Researcher: The target is a ComF family protein from Bacillaceae, and the binder is a 67-residue minibinder.

Target sequence: MTKKTICDDCKKWQSSTKFRDVLQYNRSLFSYTPFMQEVVTQWKYRGDYQLKEIFTPYIQKELRNFYPIESLTIVPIPLTDERLQERAFNQATAIAEVIAKHNKNPVIAALSRKASQSEKQSKKSRQQRITTKNPFFLTKSLETDVLLVDDIYTTGMTIHHAATLLKEEGCPNIYSFTLIR

Starting binder: SLRKMIKALAKFFIRLIKKSGDPELVEEIMSEIRDFMRNHDLDDKKTLYEFIEFLDEKYQEIKKSQQ

Where does the binder sit?

Modeller: On a largely hydrophobic site. Target helices supply P34, F35, M36, E38, V39, Q42, Q50, L51, I54, F55 and Y58, and loops add L29, F30 and T33. All structures and binding effects here are computed predictions, not laboratory measurements.

Researcher: The first trial is F12K. Binder F12, in helix 1, rests against target F35, E38, V39, Q42 and L51. If built, would this variant beat the starting design at binding?

Modeller: Probably not; it is predicted to fall short. It has no reliable placement on the target, plausibly because lysine brings a charge into a mostly greasy patch. The start remains the incumbent, the best design so far, on which each trial builds.

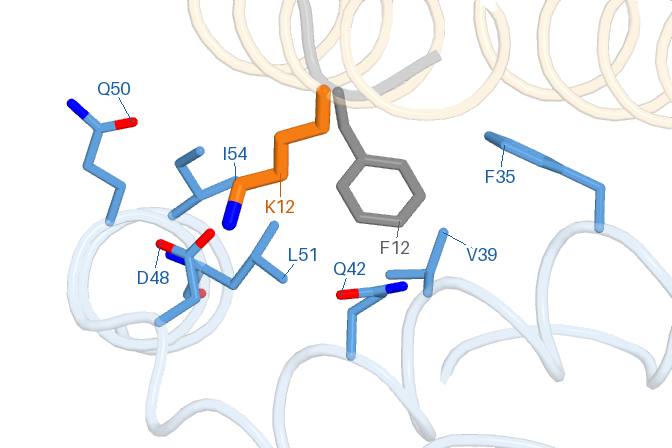
F12K overlaid on the earlier pose, with the old side chain gray, the new one orange and target residues, including F35, V39 and L51, blue. Only one of the repeated predictions is pictured each time, with dashes for its possible hydrogen bonds; a bond that most other predictions lack is treated as absent in the text.

Researcher: F12Y+Q60D changes that same phenylalanine and binder Q60, which touches target P34 from helix 3. Might this variant bind more poorly?

Modeller: Yes, far poorer binding is expected, and its position is uncertain. Burying tyrosine's hydroxyl may be costly, or aspartate may suit target P34 badly; the pairing leaves that open.

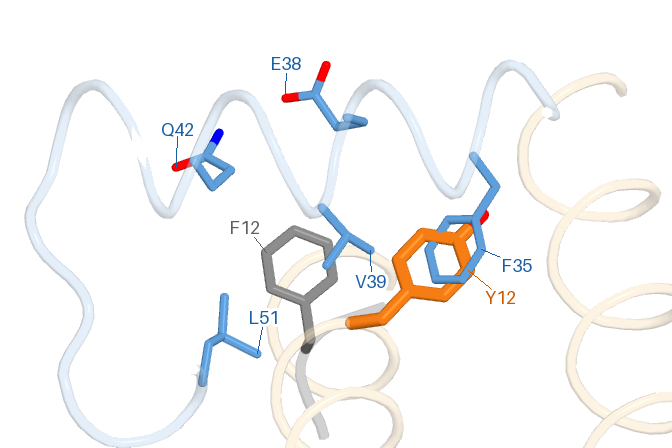
F12Y overlaid on the earlier pose, near target F35, E38, V39, Q42 and L51.

Researcher: Binder D56, in helix 3, touches target T33 and F35 and hydrogen-bonds to the F35 backbone. Would D56W be a gain or a loss?

Modeller: A large predicted loss, with no dependable binding geometry. Tryptophan is probably too bulky here, and it cannot accept a hydrogen bond as aspartate does.

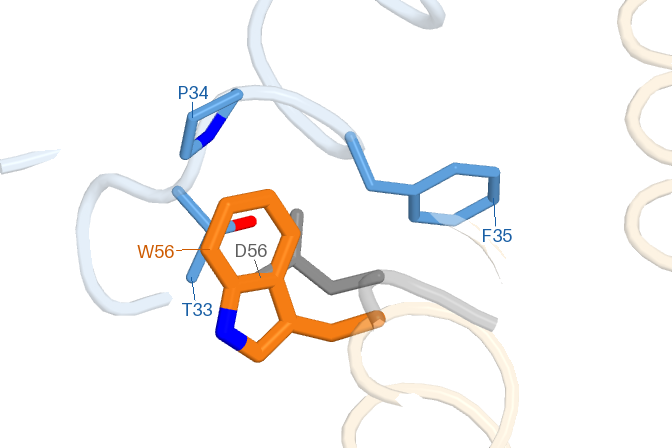
D56W beside target T33, P34 and F35.

Researcher: L9E+D56S replaces that aspartate along with binder L9, which meets target F35 from helix 1. Should I expect a boost?

Modeller: No, expect a steep decline. The new contacts cannot be assigned with confidence. Glutamate would put a charge against an aromatic ring, and serine may be too short for the backbone bond. Either could be responsible.

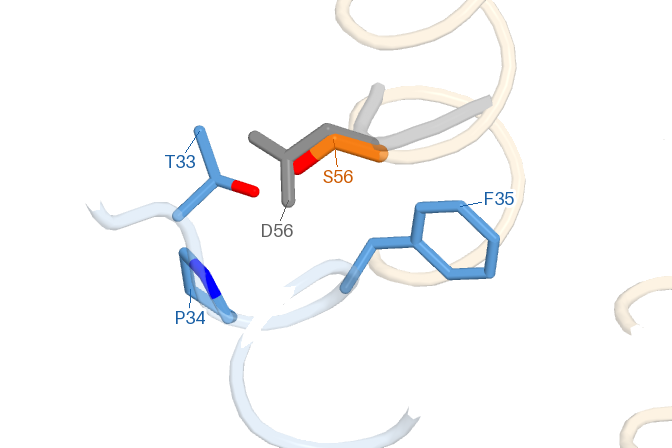
D56S overlaid on the earlier pose, beside target T33, P34 and F35.

Researcher: Binder F13, in helix 1, also touches target F35. True or false: F13M changes binding very little.

Modeller: False; predicted binding improves, and F13M joins the incumbent. Methionine touches the same residue, so the contacts alone don't explain the gain. Its flexible chain may fit around the ring more comfortably.

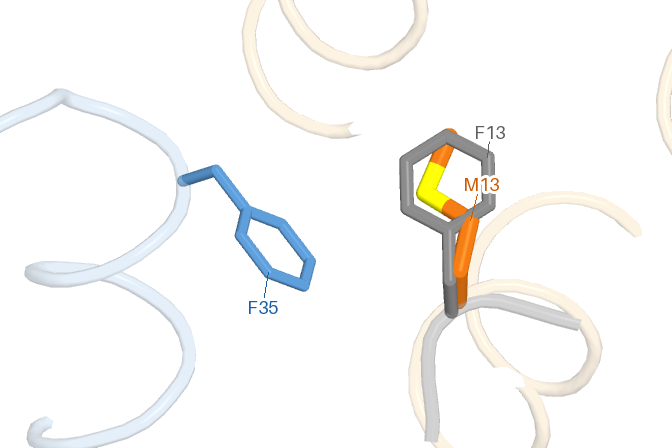
F13M beside target F35.

Researcher: Say what D56V does to the interaction, given the aspartate's hydrogen bond to target F35.

Modeller: It is predicted to loosen it greatly, leaving no trustworthy arrangement of the pair. A likely reason is that valine's branched, nonpolar side chain would cover the target backbone without offering it a bonding partner.

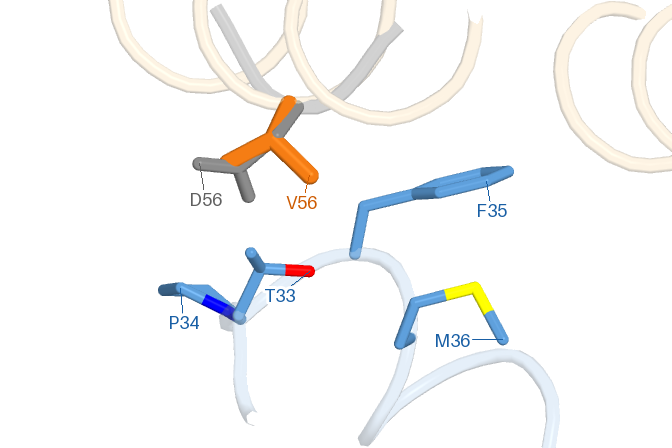
D56V overlaid on the earlier pose, near target T33, P34, F35 and M36.

Researcher: Binder A8, in helix 1, touches target I54. Assuming the A8W variant were built, would it beat the incumbent?

Modeller: Probably not; they are predicted to be even, so alanine stays. Tryptophan reaches target V39 and L51 as well as I54, and binder L48 settles against target F30. The cost of accommodating so large a ring may cancel the added contact.

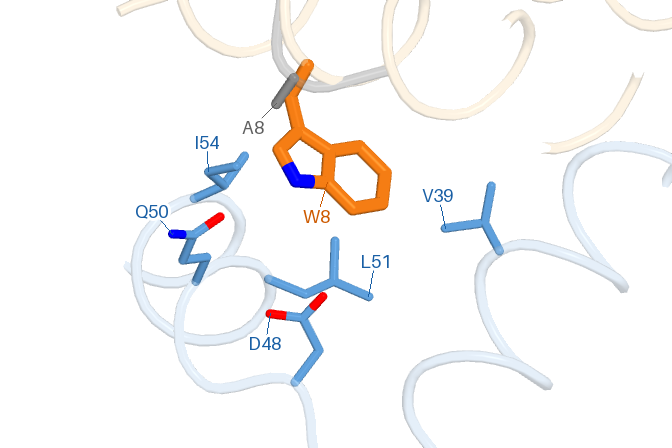
A8W with target residues including V39, L51 and I54.

Researcher: In the incumbent, binder L48 in helix 3 only grazes target F30. Might L48M bind more poorly?

Modeller: No; modelled binding is similar, and leucine is retained. Methionine lies more fully against target F30, but that extra packing apparently adds little.

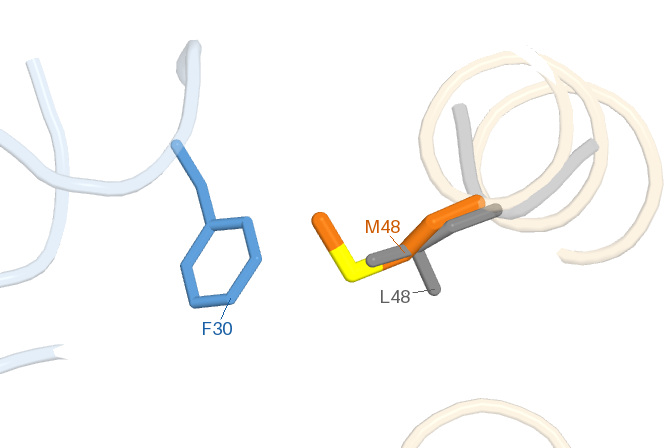
L48M beside target F30.

Researcher: F12N removes the binder's ring from among target F35, E38, V39, Q42 and L51. A gain or a loss?

Modeller: A large computed loss. Asparagine only brushes target V39, Q42 and L51. Elsewhere, binder A8 leaves target I54, binder R15 loses its salt bridge to target D48, and binder Y59 loses its hydrogen bond to target E38. This suggests the ring helps seat the wider interface.

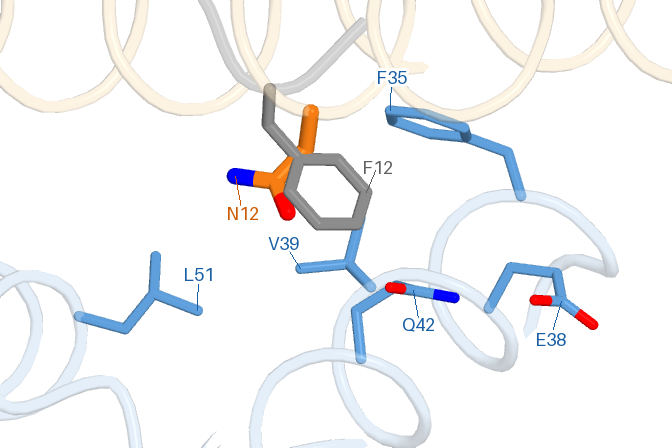
F12N with target F35, E38, V39, Q42 and L51.

Researcher: A8D+I52L changes the alanine beside target I54 and binder I52, which contacts target F30 and M36 from helix 3. Should I expect this to boost binding?

Modeller: No, expect a decline. Aspartate still touches target I54, while leucine keeps target F30 but loses M36. The cause could be charge against a hydrophobic residue, the lost packing, or both.

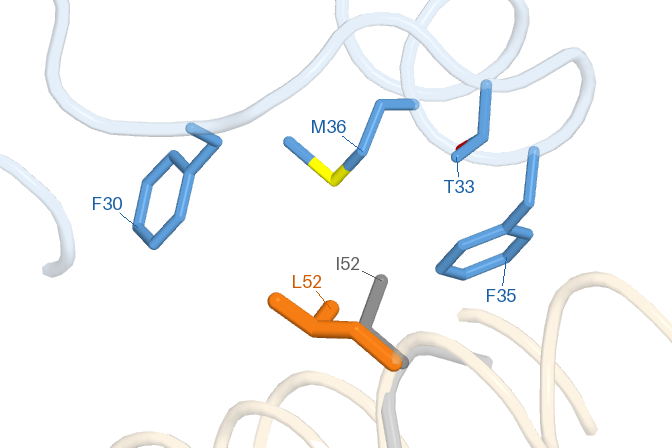
I52L with target F30, T33, F35 and M36.

Researcher: A8F replaces that same alanine next to target I54. True or false: compared with the incumbent, binding changes very little.

Modeller: False; it is predicted to improve, so A8F is carried forward with F13M. The ring contacts target L51 and I54, although binder R15 loses its salt bridge to target D48. Phenylalanine may cover this patch with an easier fit than tryptophan.

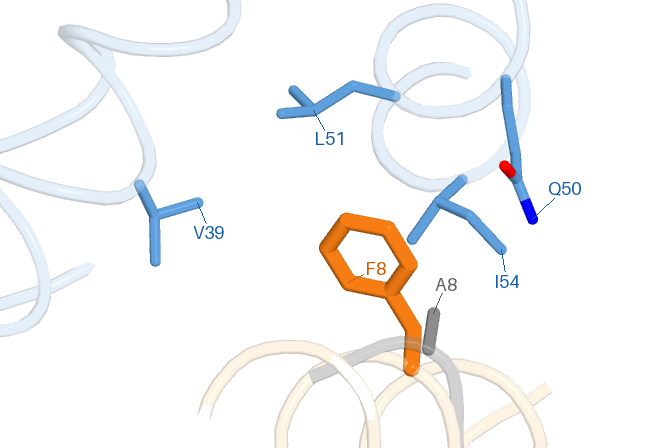
A8F with target V39, Q50, L51 and I54.

Researcher: D56G removes the side chain that meets target T33 and F35. Say what it does to the interaction.

Modeller: It loosens the modelled interaction. Glycine scarcely reaches target F35, the hydrogen bond disappears, and binder Q60 parts from target P34. The missing bond probably matters, and glycine may also destabilize the helix.

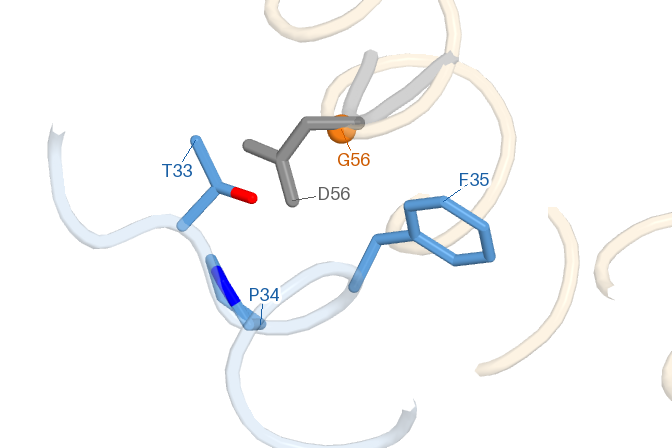
D56G beside target T33, P34 and F35.

Researcher: Binder F54, in helix 3, makes no consistent contact with the target. Would an F54L variant beat the incumbent?

Modeller: Probably not; it is predicted to fall far short. Leucine makes no consistent contact either, so the interface offers no explanation. Perhaps the phenylalanine supports the binder's own fold.

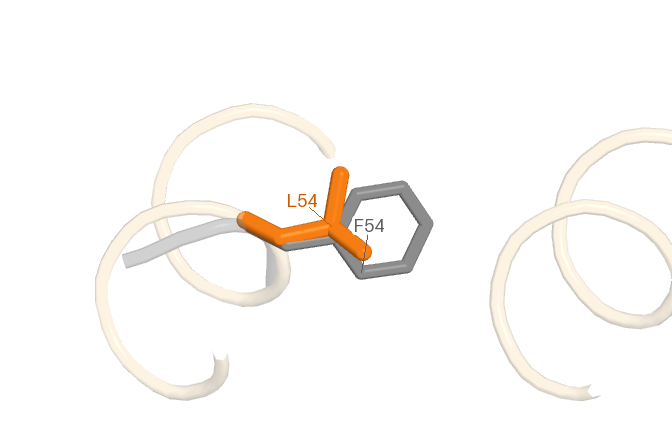
F54L, with no target residue near enough to be drawn.

Researcher: Binder F8 lies against target L51 and I54. Might the F8L substitution weaken binding?

Modeller: Yes, much poorer binding is expected, although leucine touches both residues. Binder K4 now meets target I54, and binder R15 approaches the like charge of target R46. Binder Y59 loses its hydrogen bond to target E38, and binder Q60 its contact with target P34. Since the smaller alanine is tolerated, I suspect a shift in seating more than lost bulk.

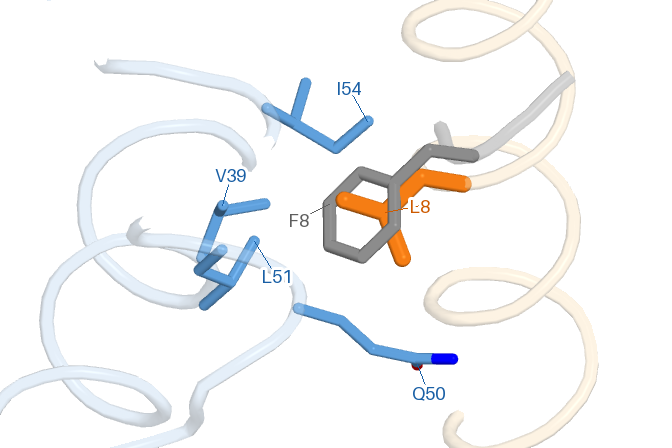
F8L with target V39, Q50, L51 and I54.

Researcher: Binder L16, in helix 1, touches target F35 and E38, while binder I52 touches target F30 and M36. Would L16P+I52T be a gain or a loss?

Modeller: A large predicted loss. Proline has no lasting target contact, threonine keeps only target F30, and the hydrogen bond from binder Y59 to target E38 goes. Proline may distort the helix, and threonine offers less nonpolar surface, but their effects cannot be separated.

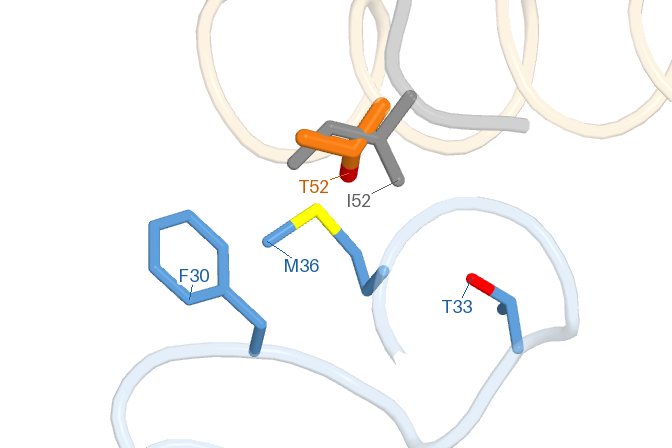
I52T with target F30, T33 and M36.

Researcher: Binder L2, in the opening loop, rests on target Y58 and hydrogen-bonds to it through the binder backbone. Binder D56 still meets target T33 and F35. Should I expect L2H+D56N to boost binding?

Modeller: Yes, a boost is predicted, and both substitutions are kept. Histidine touches and hydrogen-bonds to target Y58, though binder S1 loses its backbone bond to that residue. Asparagine preserves aspartate's contacts, including the hydrogen bond, probably because it has a similar shape and can also accept the bond. Neither substitution can be credited alone.

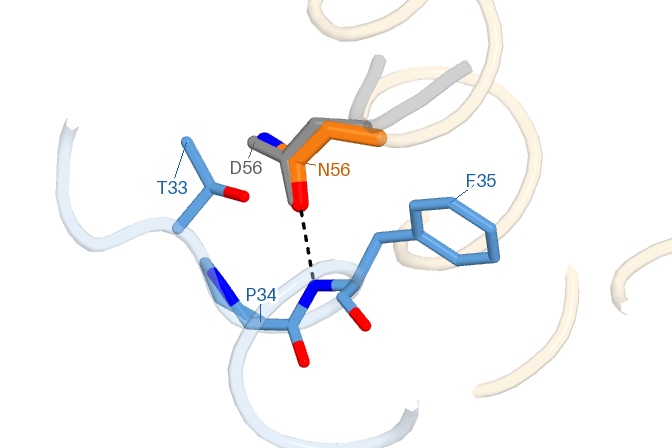
D56N beside target T33, P34 and F35.

Researcher: Which design is best overall?

Modeller: L2H+A8F+F13M+D56N, which has a confidently modelled interface and is predicted to bind far better than the start.

Its sequence: SHRKMIKFLAKFMIRLIKKSGDPELVEEIMSEIRDFMRNHDLDDKKTLYEFIEFLNEKYQEIKKSQQ

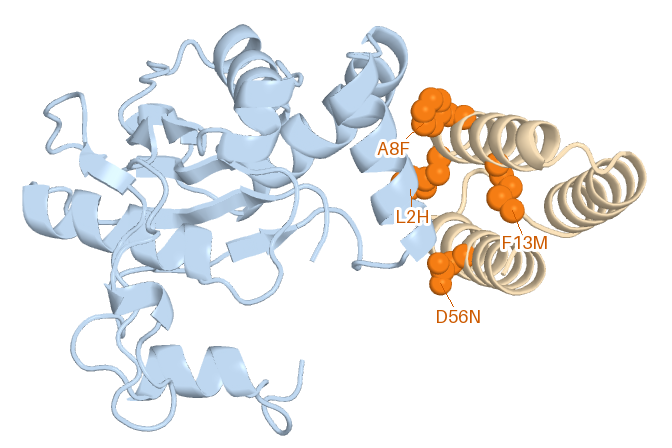
The final complex, with the target pale blue, the binder pale orange and side chains that differ from the start as orange spheres.

Researcher: What does this target want from a binder?

Modeller: The predictions favor surrounding target F35 with hydrophobic side chains: binder L9, F12, M13, L16, L55 and Y59, the last also hydrogen-bonding to target E38. Among the residues tried, they prefer phenylalanine at binder position 12, methionine at 13, and phenylalanine at 8, facing target L51 and I54. Binder position 56 does best with aspartate or asparagine, bonding to the backbone of target F35. Binder I52 spans target F30 and M36, while binder H2 and M5 cover target Y58.

On the binder, the predictions argue against lysine or asparagine at 12, tryptophan, valine or glycine at 56, and leucine at 8 or 54. Acidic residues at 8 or 9 and proline at 16 are also suspect, though they appear only in paired substitutions. Added contact alone is not enough to improve predicted binding.